# Shaping a nanobody against an anti-anti-sigma factor

The target is an anti-anti-sigma factor from Actinoplanes.

Target sequence: MASPSSPRTDSGGPARPASAAVRLRPLEITVLRHPLGVRLRGEVDLATVPRLEPVLELLLDAPGDVVVDLGGVTFLDVGGGRALARTALLLRPTGRQVHLRAASPFVCRVLFLLGWADLFVLPEPA

Starting nanobody, numbered sequentially like the target: EVQLVESGGGVVQPGGSLRLSCVASRIDVSKTVMAWYRQTPGNQRDWLATITSTGRIGYADSVKGRFTVSRDNAKNTVYLQMNSLRPEDTALYYCRDLYTEYWGQGTLVTVSS

The predicted pose of the binder on its target:
Amino acid sequence: MASPSSPRTDSGGPARPASAAVRLRPLEITVLRHPLGVRLRGEVDLATVPRLEPVLELLLDAPGDVVVDLGGVTFLDVGGGRALARTALLLRPTGRQVHLRAASPFVCRVLFLLGWADLFVLPEPA
Amino acid sequence: EVQLVESGGGVVQPGGSLRLSCVASRIDVSKTVMAWYRQTPGNQRDWLATITSTGRIGYADSVKGRFTVSRDNAKNTVYLQMNSLRPEDTALYYCRDLYTEYWGQGTLVTVSS
Repeated sequence: MASPSSPRTDSGGPARPASAAVRLRPLEITVLRHPLGVRLRGEVDLATVPRLEPVLELLLDAPGDVVVDLGGVTFLDVGGGRALARTALLLRPTGRQVHLRAASPFVCRVLFLLGWADLFVLPEPA
Repeated sequence: EVQLVESGGGVVQPGGSLRLSCVASRIDVSKTVMAWYRQTPGNQRDWLATITSTGRIGYADSVKGRFTVSRDNAKNTVYLQMNSLRPEDTALYYCRDLYTEYWGQGTLVTVSS
């Protein structure tokens, strides 16, 4: 069994058979206060979105613009992009914007190709 | 600084139940986002459940229907009620305030026949 200290693919331990690797995808979420937002580290995709959803809903419940810090995001698929886009669309009727921080060129390209880049306030160059 | 103390772990037979407690100090659990995780040796911590300040709740698929997260604001405590326990639920269980990166020592749950 591979050591958890190395940057390796899925390691076992879940309730499902070991071959069901999707359940092992990491996503760490930190909630930010000033300004309100989230910092994401890892993969944002269909398998990890469920753990993000209650926090995204919290952002909808509070006033003001929100930040999504994508600096630690290593992968984004259509499911992950849709969750972020939905948040931006739901904030729009109240004049609230989602500001992306530290999105990699890959993440920005994914959002652009999905047609959702215009929903966000994009980061200034680092 | 934030302190979170997990308790309520122990040894239980398959099919049994336990209620874990997470008592917080220096934060108000009613105004933060609390989550439960577990960790087996050699693995990363697995997310289990989140409860937000506005009462929104999410569960990992592996525990949905068996585990329930709740909050008692008067005691500044978050709970994880674990029912229908299985041997694969054996792990060290942690609570976390998602506004910080603090991790406590956790409470050990062992499910064995």

All structures and outcomes here come from computed predictions of the interface, not from measurements.

## CDR3 and the target's strand

The first mutant is E101F, and its predicted affinity falls steeply. In the starting design, E101 of CDR3 forms a salt bridge with the target's R39. Phenylalanine puts an uncharged ring in place of the carboxylate, and the nanobody can no longer be placed reliably on the target. Either the lost charge or the added bulk could be responsible. The starting sequence remains the working design.

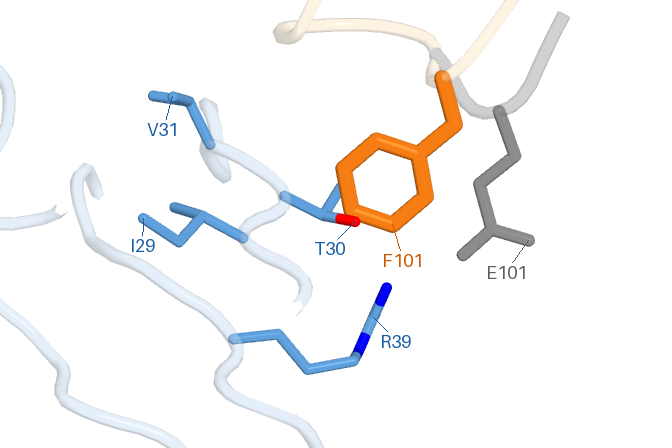
E101F overlaid on the earlier pose near target T30, V31 and R39, with the old side chain in gray, the new one in orange and target residues in blue. Each close-up shows one of several predicted models, with close polar atoms joined by dashes; the description keeps to bonds found in a majority of the models.

L98I+Y99N is predicted to bind much worse. In CDR3, L98 makes a backbone-to-backbone hydrogen bond with V31 on the target's strand, while Y99 rests against target V31 and the loop residue R33. The mutant has no dependable binding geometry. Isoleucine branches close to the backbone and may disturb the hydrogen bond, while asparagine offers little nonpolar surface, but the two effects cannot be separated.

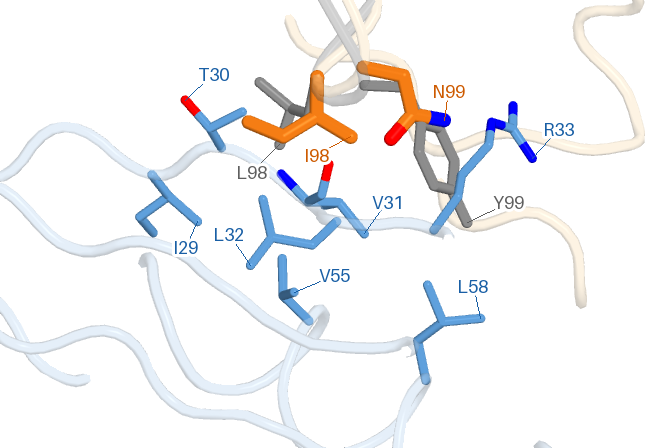
L98I+Y99N beside the target stretch from I29 to R33.

With I57Y+L98F, predicted affinity decreases sharply. The binder's I57, in CDR2, only grazes target P54, whereas its L98 pairs with the target's strand. A ring at position 98 could crowd that pairing, although the second replacement and an uncertain modelled complex leave the cause open.

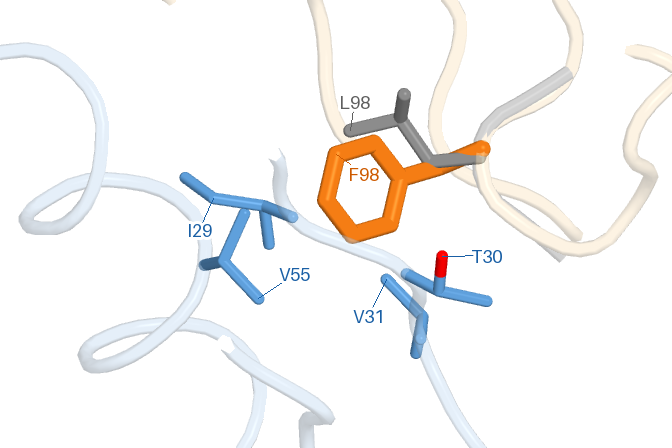
L98F with target I29, T30, V31 and V55.

## CDR2 and CDR3 across the helix and strand

R56A+E101D ranks far lower than the working design. R56 of CDR2 lies against E57 on the target's helix and forms salt bridges with target E57 and D61. Alanine gives up both reach and charge, while aspartate at binder position 101 may be too short to meet target R39. No clear binding mode emerges, and either replacement could be at fault.

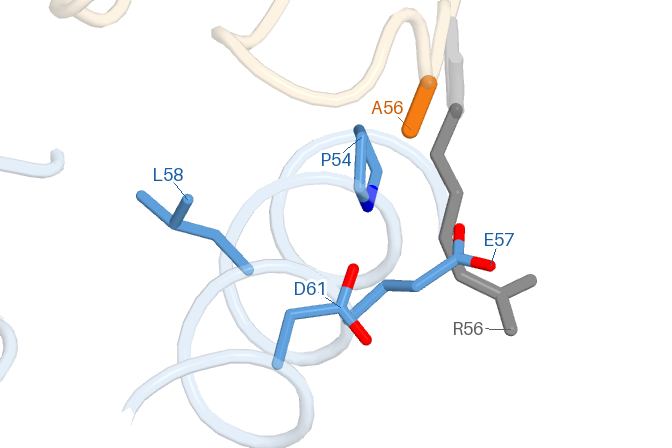
R56A facing target P54, E57, L58 and D61.

For R56K+Y99F, predicted affinity falls a long way. Lysine keeps the positive charge opposite target E57 and D61 but lacks arginine's broad hydrogen-bonding group. Phenylalanine keeps the ring that lies against target V31 and R33 but drops the hydroxyl. Although both replacements are conservative, together they leave the nanobody's placement unresolved.

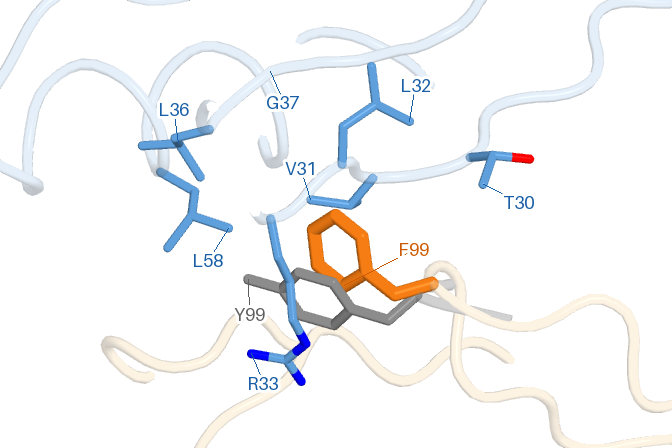
Y99F among target residues including V31, R33 and L36.

The mutant S53N+L98I is predicted to bind far worse. S53 of CDR2 makes only glancing contact with target L58, and the new complex is too uncertain to interpret. L98I now appears in two poor mutants, which hints that branching beside the backbone bond to target V31 is unwelcome, but neither mutant isolates it.

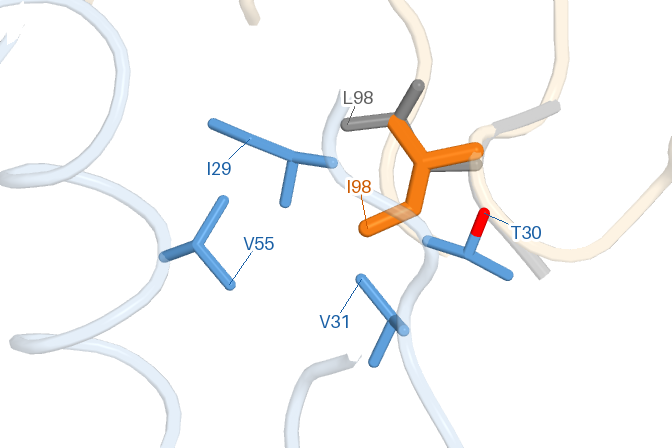
L98I next to target I29, T30, V31 and V55.

I57L alone brings a large decrease in predicted affinity. The binder's isoleucine merely brushes target P54, yet its isomer leaves the nanobody without a reliable placement. The contacts do not explain this result, though an effect on the shape of CDR2 is possible.

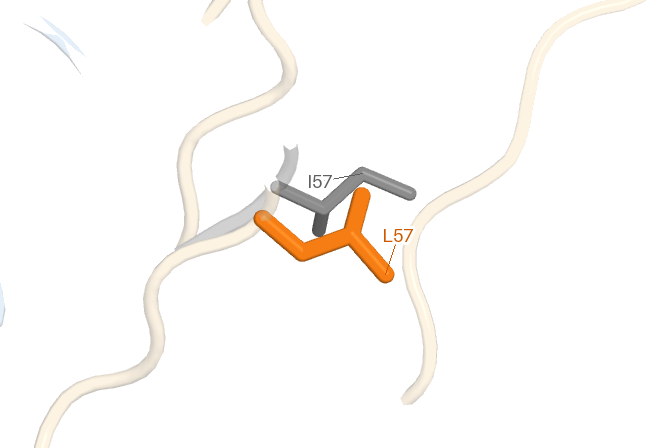
I57L, with no target residue close enough to be drawn.

I57F+Y99F ranks much lower. It enlarges the binder side chain near target P54 and removes the hydroxyl from the one against target V31 and R33. With no trustworthy complex to inspect, neither replacement can be singled out. The working design is still the starting sequence.

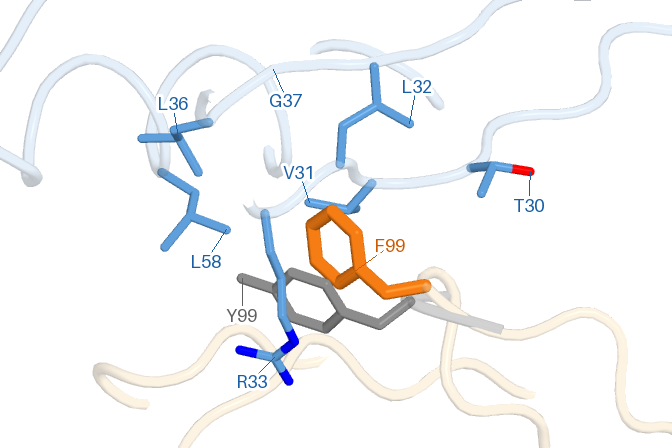
Y99F near target V31, L32 and R33.

With R56I, predicted affinity rises. The binder gives up its salt bridges to target E57 and D61, and its T54 loses a hydrogen bond to that same aspartate. In exchange, isoleucine keeps contact with target E57 and also settles against target P54 and L58. Covering this nonpolar part of the helix apparently outweighs the polar losses, perhaps because exposed salt bridges compete with water. R56I is carried forward as the working design.

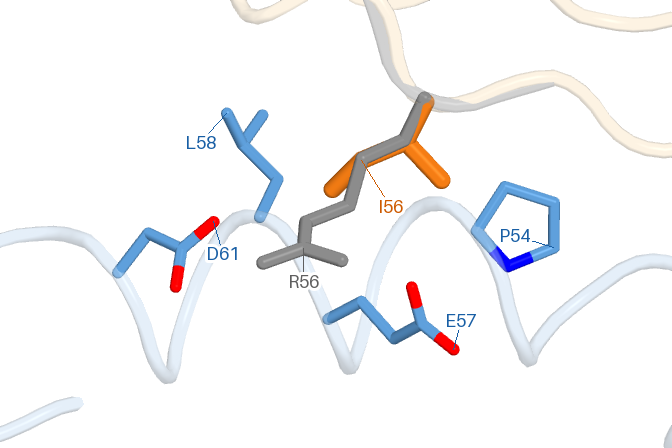
R56I against target P54, E57, L58 and D61.

T52Q+Y99V is predicted to bind much worse than this new working design. T52 of CDR2 sits against target P54 and L58, where a longer, polar glutamine may fit poorly. Valine shrinks the CDR3 side chain that meets target V31 and R33. The mutant finds no convincing orientation, and the share of each replacement is unknown.

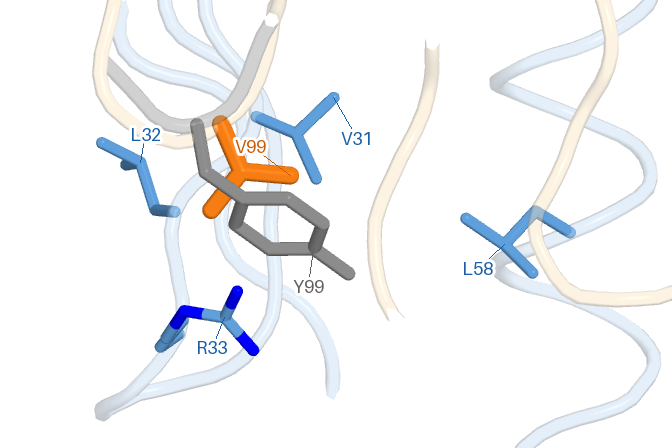
Y99V with target V31, L32, R33 and L58.

Predicted affinity decreases greatly with G58S+R96S. G58 of CDR2 lies at the edge of contact with target P54, and R96 of CDR3 donates a hydrogen bond to the backbone of target I29. Serine adds bulk at the first site and probably cannot span the gap at the second, but the new geometry is too doubtful to confirm either cost.

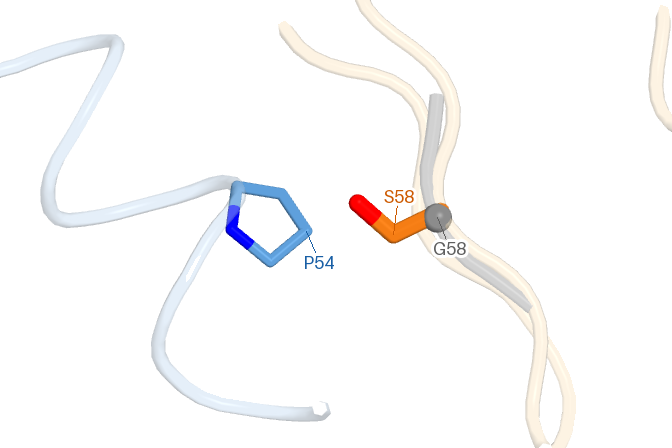
G58S beside target P54.

## CDR1, CDR2 and CDR3 around the target's R33 and L58

K31H+I56R ranks far lower. K31 of CDR1 lightly touches target R33, whereas histidine makes no lasting contact. Arginine trades isoleucine's packing against target P54 and L58 for the salt bridges to target E57 and D61, and the hydrogen bond from binder T54 returns. Undoing R56I presumably explains some of the loss, and K31H may add to it.

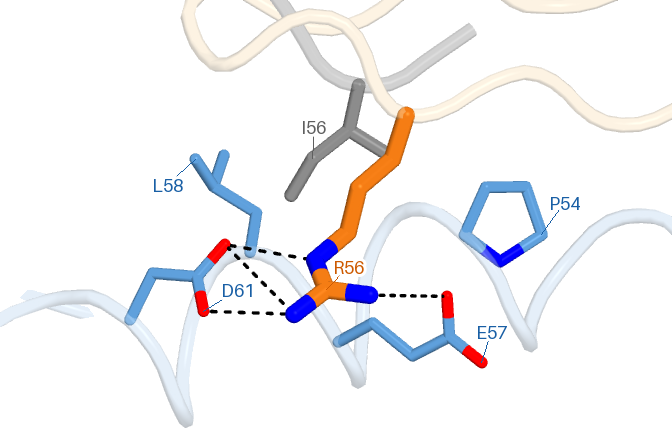
I56R opposite target P54, E57, L58 and D61.

When Y99V is made alone, predicted affinity falls sharply. Tyrosine lies against target V31 and R33, and with valine the complex is no longer well defined. In this background, with S53 and I56 in CDR2, the binder may depend on the larger side chain to hold its position. The working design keeps Y99.

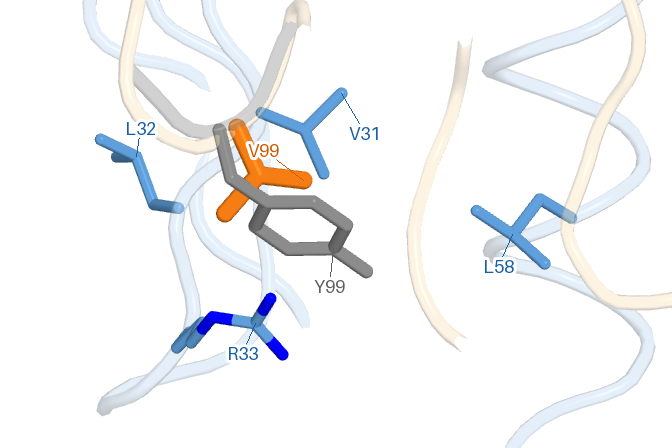
Y99V close to target V31, L32, R33 and L58.

S53Y+I56R is predicted to bind better. Tyrosine packs against target L58, which serine hardly reaches. Arginine lies along target P54 and E57 and forms a salt bridge with target D61. The binder's T54 again touches and hydrogen-bonds to that aspartate, although its T52 loses contact with target P54.

This mutant is simply the starting sequence plus S53Y, and it outranks a design that already outranks the start. The gain over the start therefore belongs to the tyrosine, plausibly because its ring covers the target's leucine while the binder keeps its polar bonds to target D61. It becomes the working design.

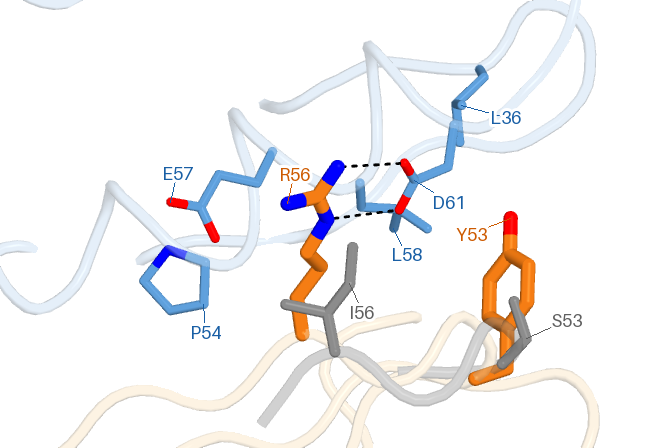
S53Y+I56R with target L36, P54, E57, L58 and D61.

For Y53L+R96T, the decrease in predicted affinity is large. Leucine stays nonpolar but lacks the broad ring that meets target L58, and threonine is probably too short to replace arginine's hydrogen bond to the backbone of target I29. Both sides of the interface change at once, and no reliable arrangement results.

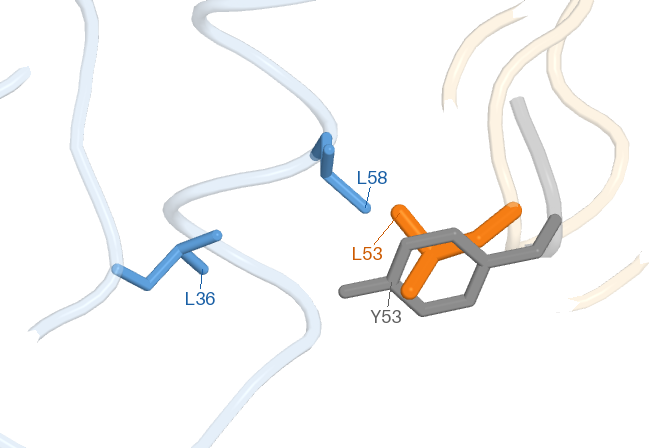
Y53L near target L36 and L58.

T32Y+I57F ranks far below the working design. T32 of CDR1 only skims target R33, as binder I57 does target P54. With rings at both sites, the nanobody's position becomes uncertain. Such faint original contacts do not account for so large a loss.

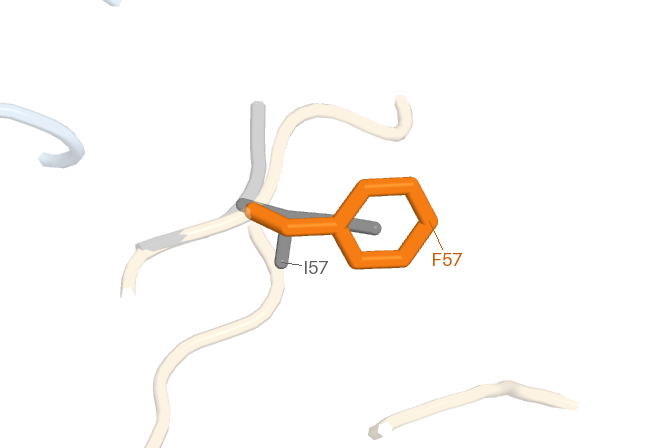
I57F, with no target residue near enough to show.

G58A is predicted to bind much worse. The new methyl group meets target P54, which glycine scarcely touches. Binder T52 also regains contact with that proline, and binder R56 recovers its salt bridge to target E57, while binder T54 stops packing against target D61. These contacts do not readily explain the outcome. The methyl may shift CDR2 unfavorably, or the backbone may need glycine's flexibility.

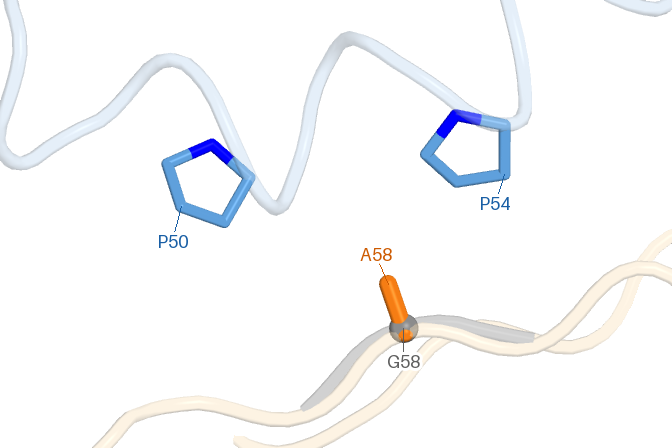
G58A alongside target P50 and P54.

With Y99V, now made on the working design that carries Y53 and R56, predicted affinity increases greatly. Valine touches target V31 and R33 just as tyrosine does, and binder R96 loses its hydrogen bond to the backbone of target I29, so these contacts offer no clear reason for the gain. The same replacement ranks far lower alongside S53 and I56. One interpretation is that once CDR2 is well seated on the helix, a compact side chain lets CDR3 settle more comfortably against the strand. Y99V is kept.

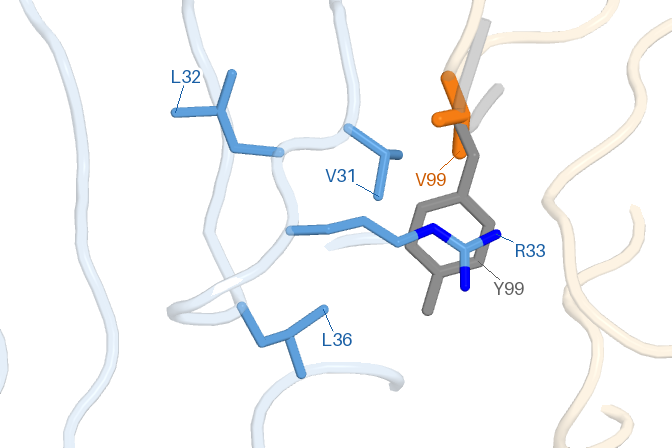
Y99V against target V31, L32, R33 and L36.

## The whole interface

The best design overall is the starting nanobody with S53Y+Y99V, and it is predicted to bind far better than the start, with a confidently modelled interface.

Final sequence: EVQLVESGGGVVQPGGSLRLSCVASRIDVSKTVMAWYRQTPGNQRDWLATITYTGRIGYADSVKGRFTVSRDNAKNTVYLQMNSLRPEDTALYYCRDLVTEYWGQGTLVTVSS

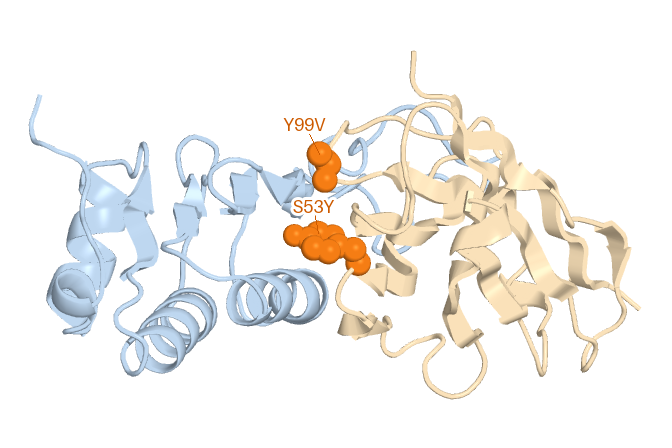
The final complex, with the target in pale blue, the binder in pale orange and the side chains of S53Y+Y99V as orange spheres.

On the target's helix, the predictions favor nonpolar cover for P54 and L58 together with polar partners for D61. An aromatic side chain at binder position 53 joins T52 and T54 over the leucine, while binder T50 and R56 meet the proline. The hydroxyl of T54 and the positive charge of R56 engage the aspartate. Isoleucine at binder position 56 is another way to cover the helix, though it ranks lower than Y53 with R56. From the framework, W47 lies against target P50 and R51, and Q44 hydrogen-bonds to the backbone of target L24 and R25 in a loop.

Along the strand, the favored design keeps the backbone bond between binder L98 and target V31, with the small nonpolar binder residues V33 and V99 against that same valine. Binder V99 also touches target R33, to which binder K31 makes a backbone hydrogen bond. Long, charged side chains remain at binder positions 96 and 101, but with changed partners: R96 forms a salt bridge with target E28, and E101 hydrogen-bonds to target T30 despite lying near the like charge of E28.

The predictions disfavor E101F, I57L and G58A individually, and also every tested pair that alters binder L98 or R96, though there the blame cannot be assigned to one replacement. They favor valine at binder position 99 only in the company of Y53 and R56, so the side chains facing the strand are best chosen together with those facing the helix.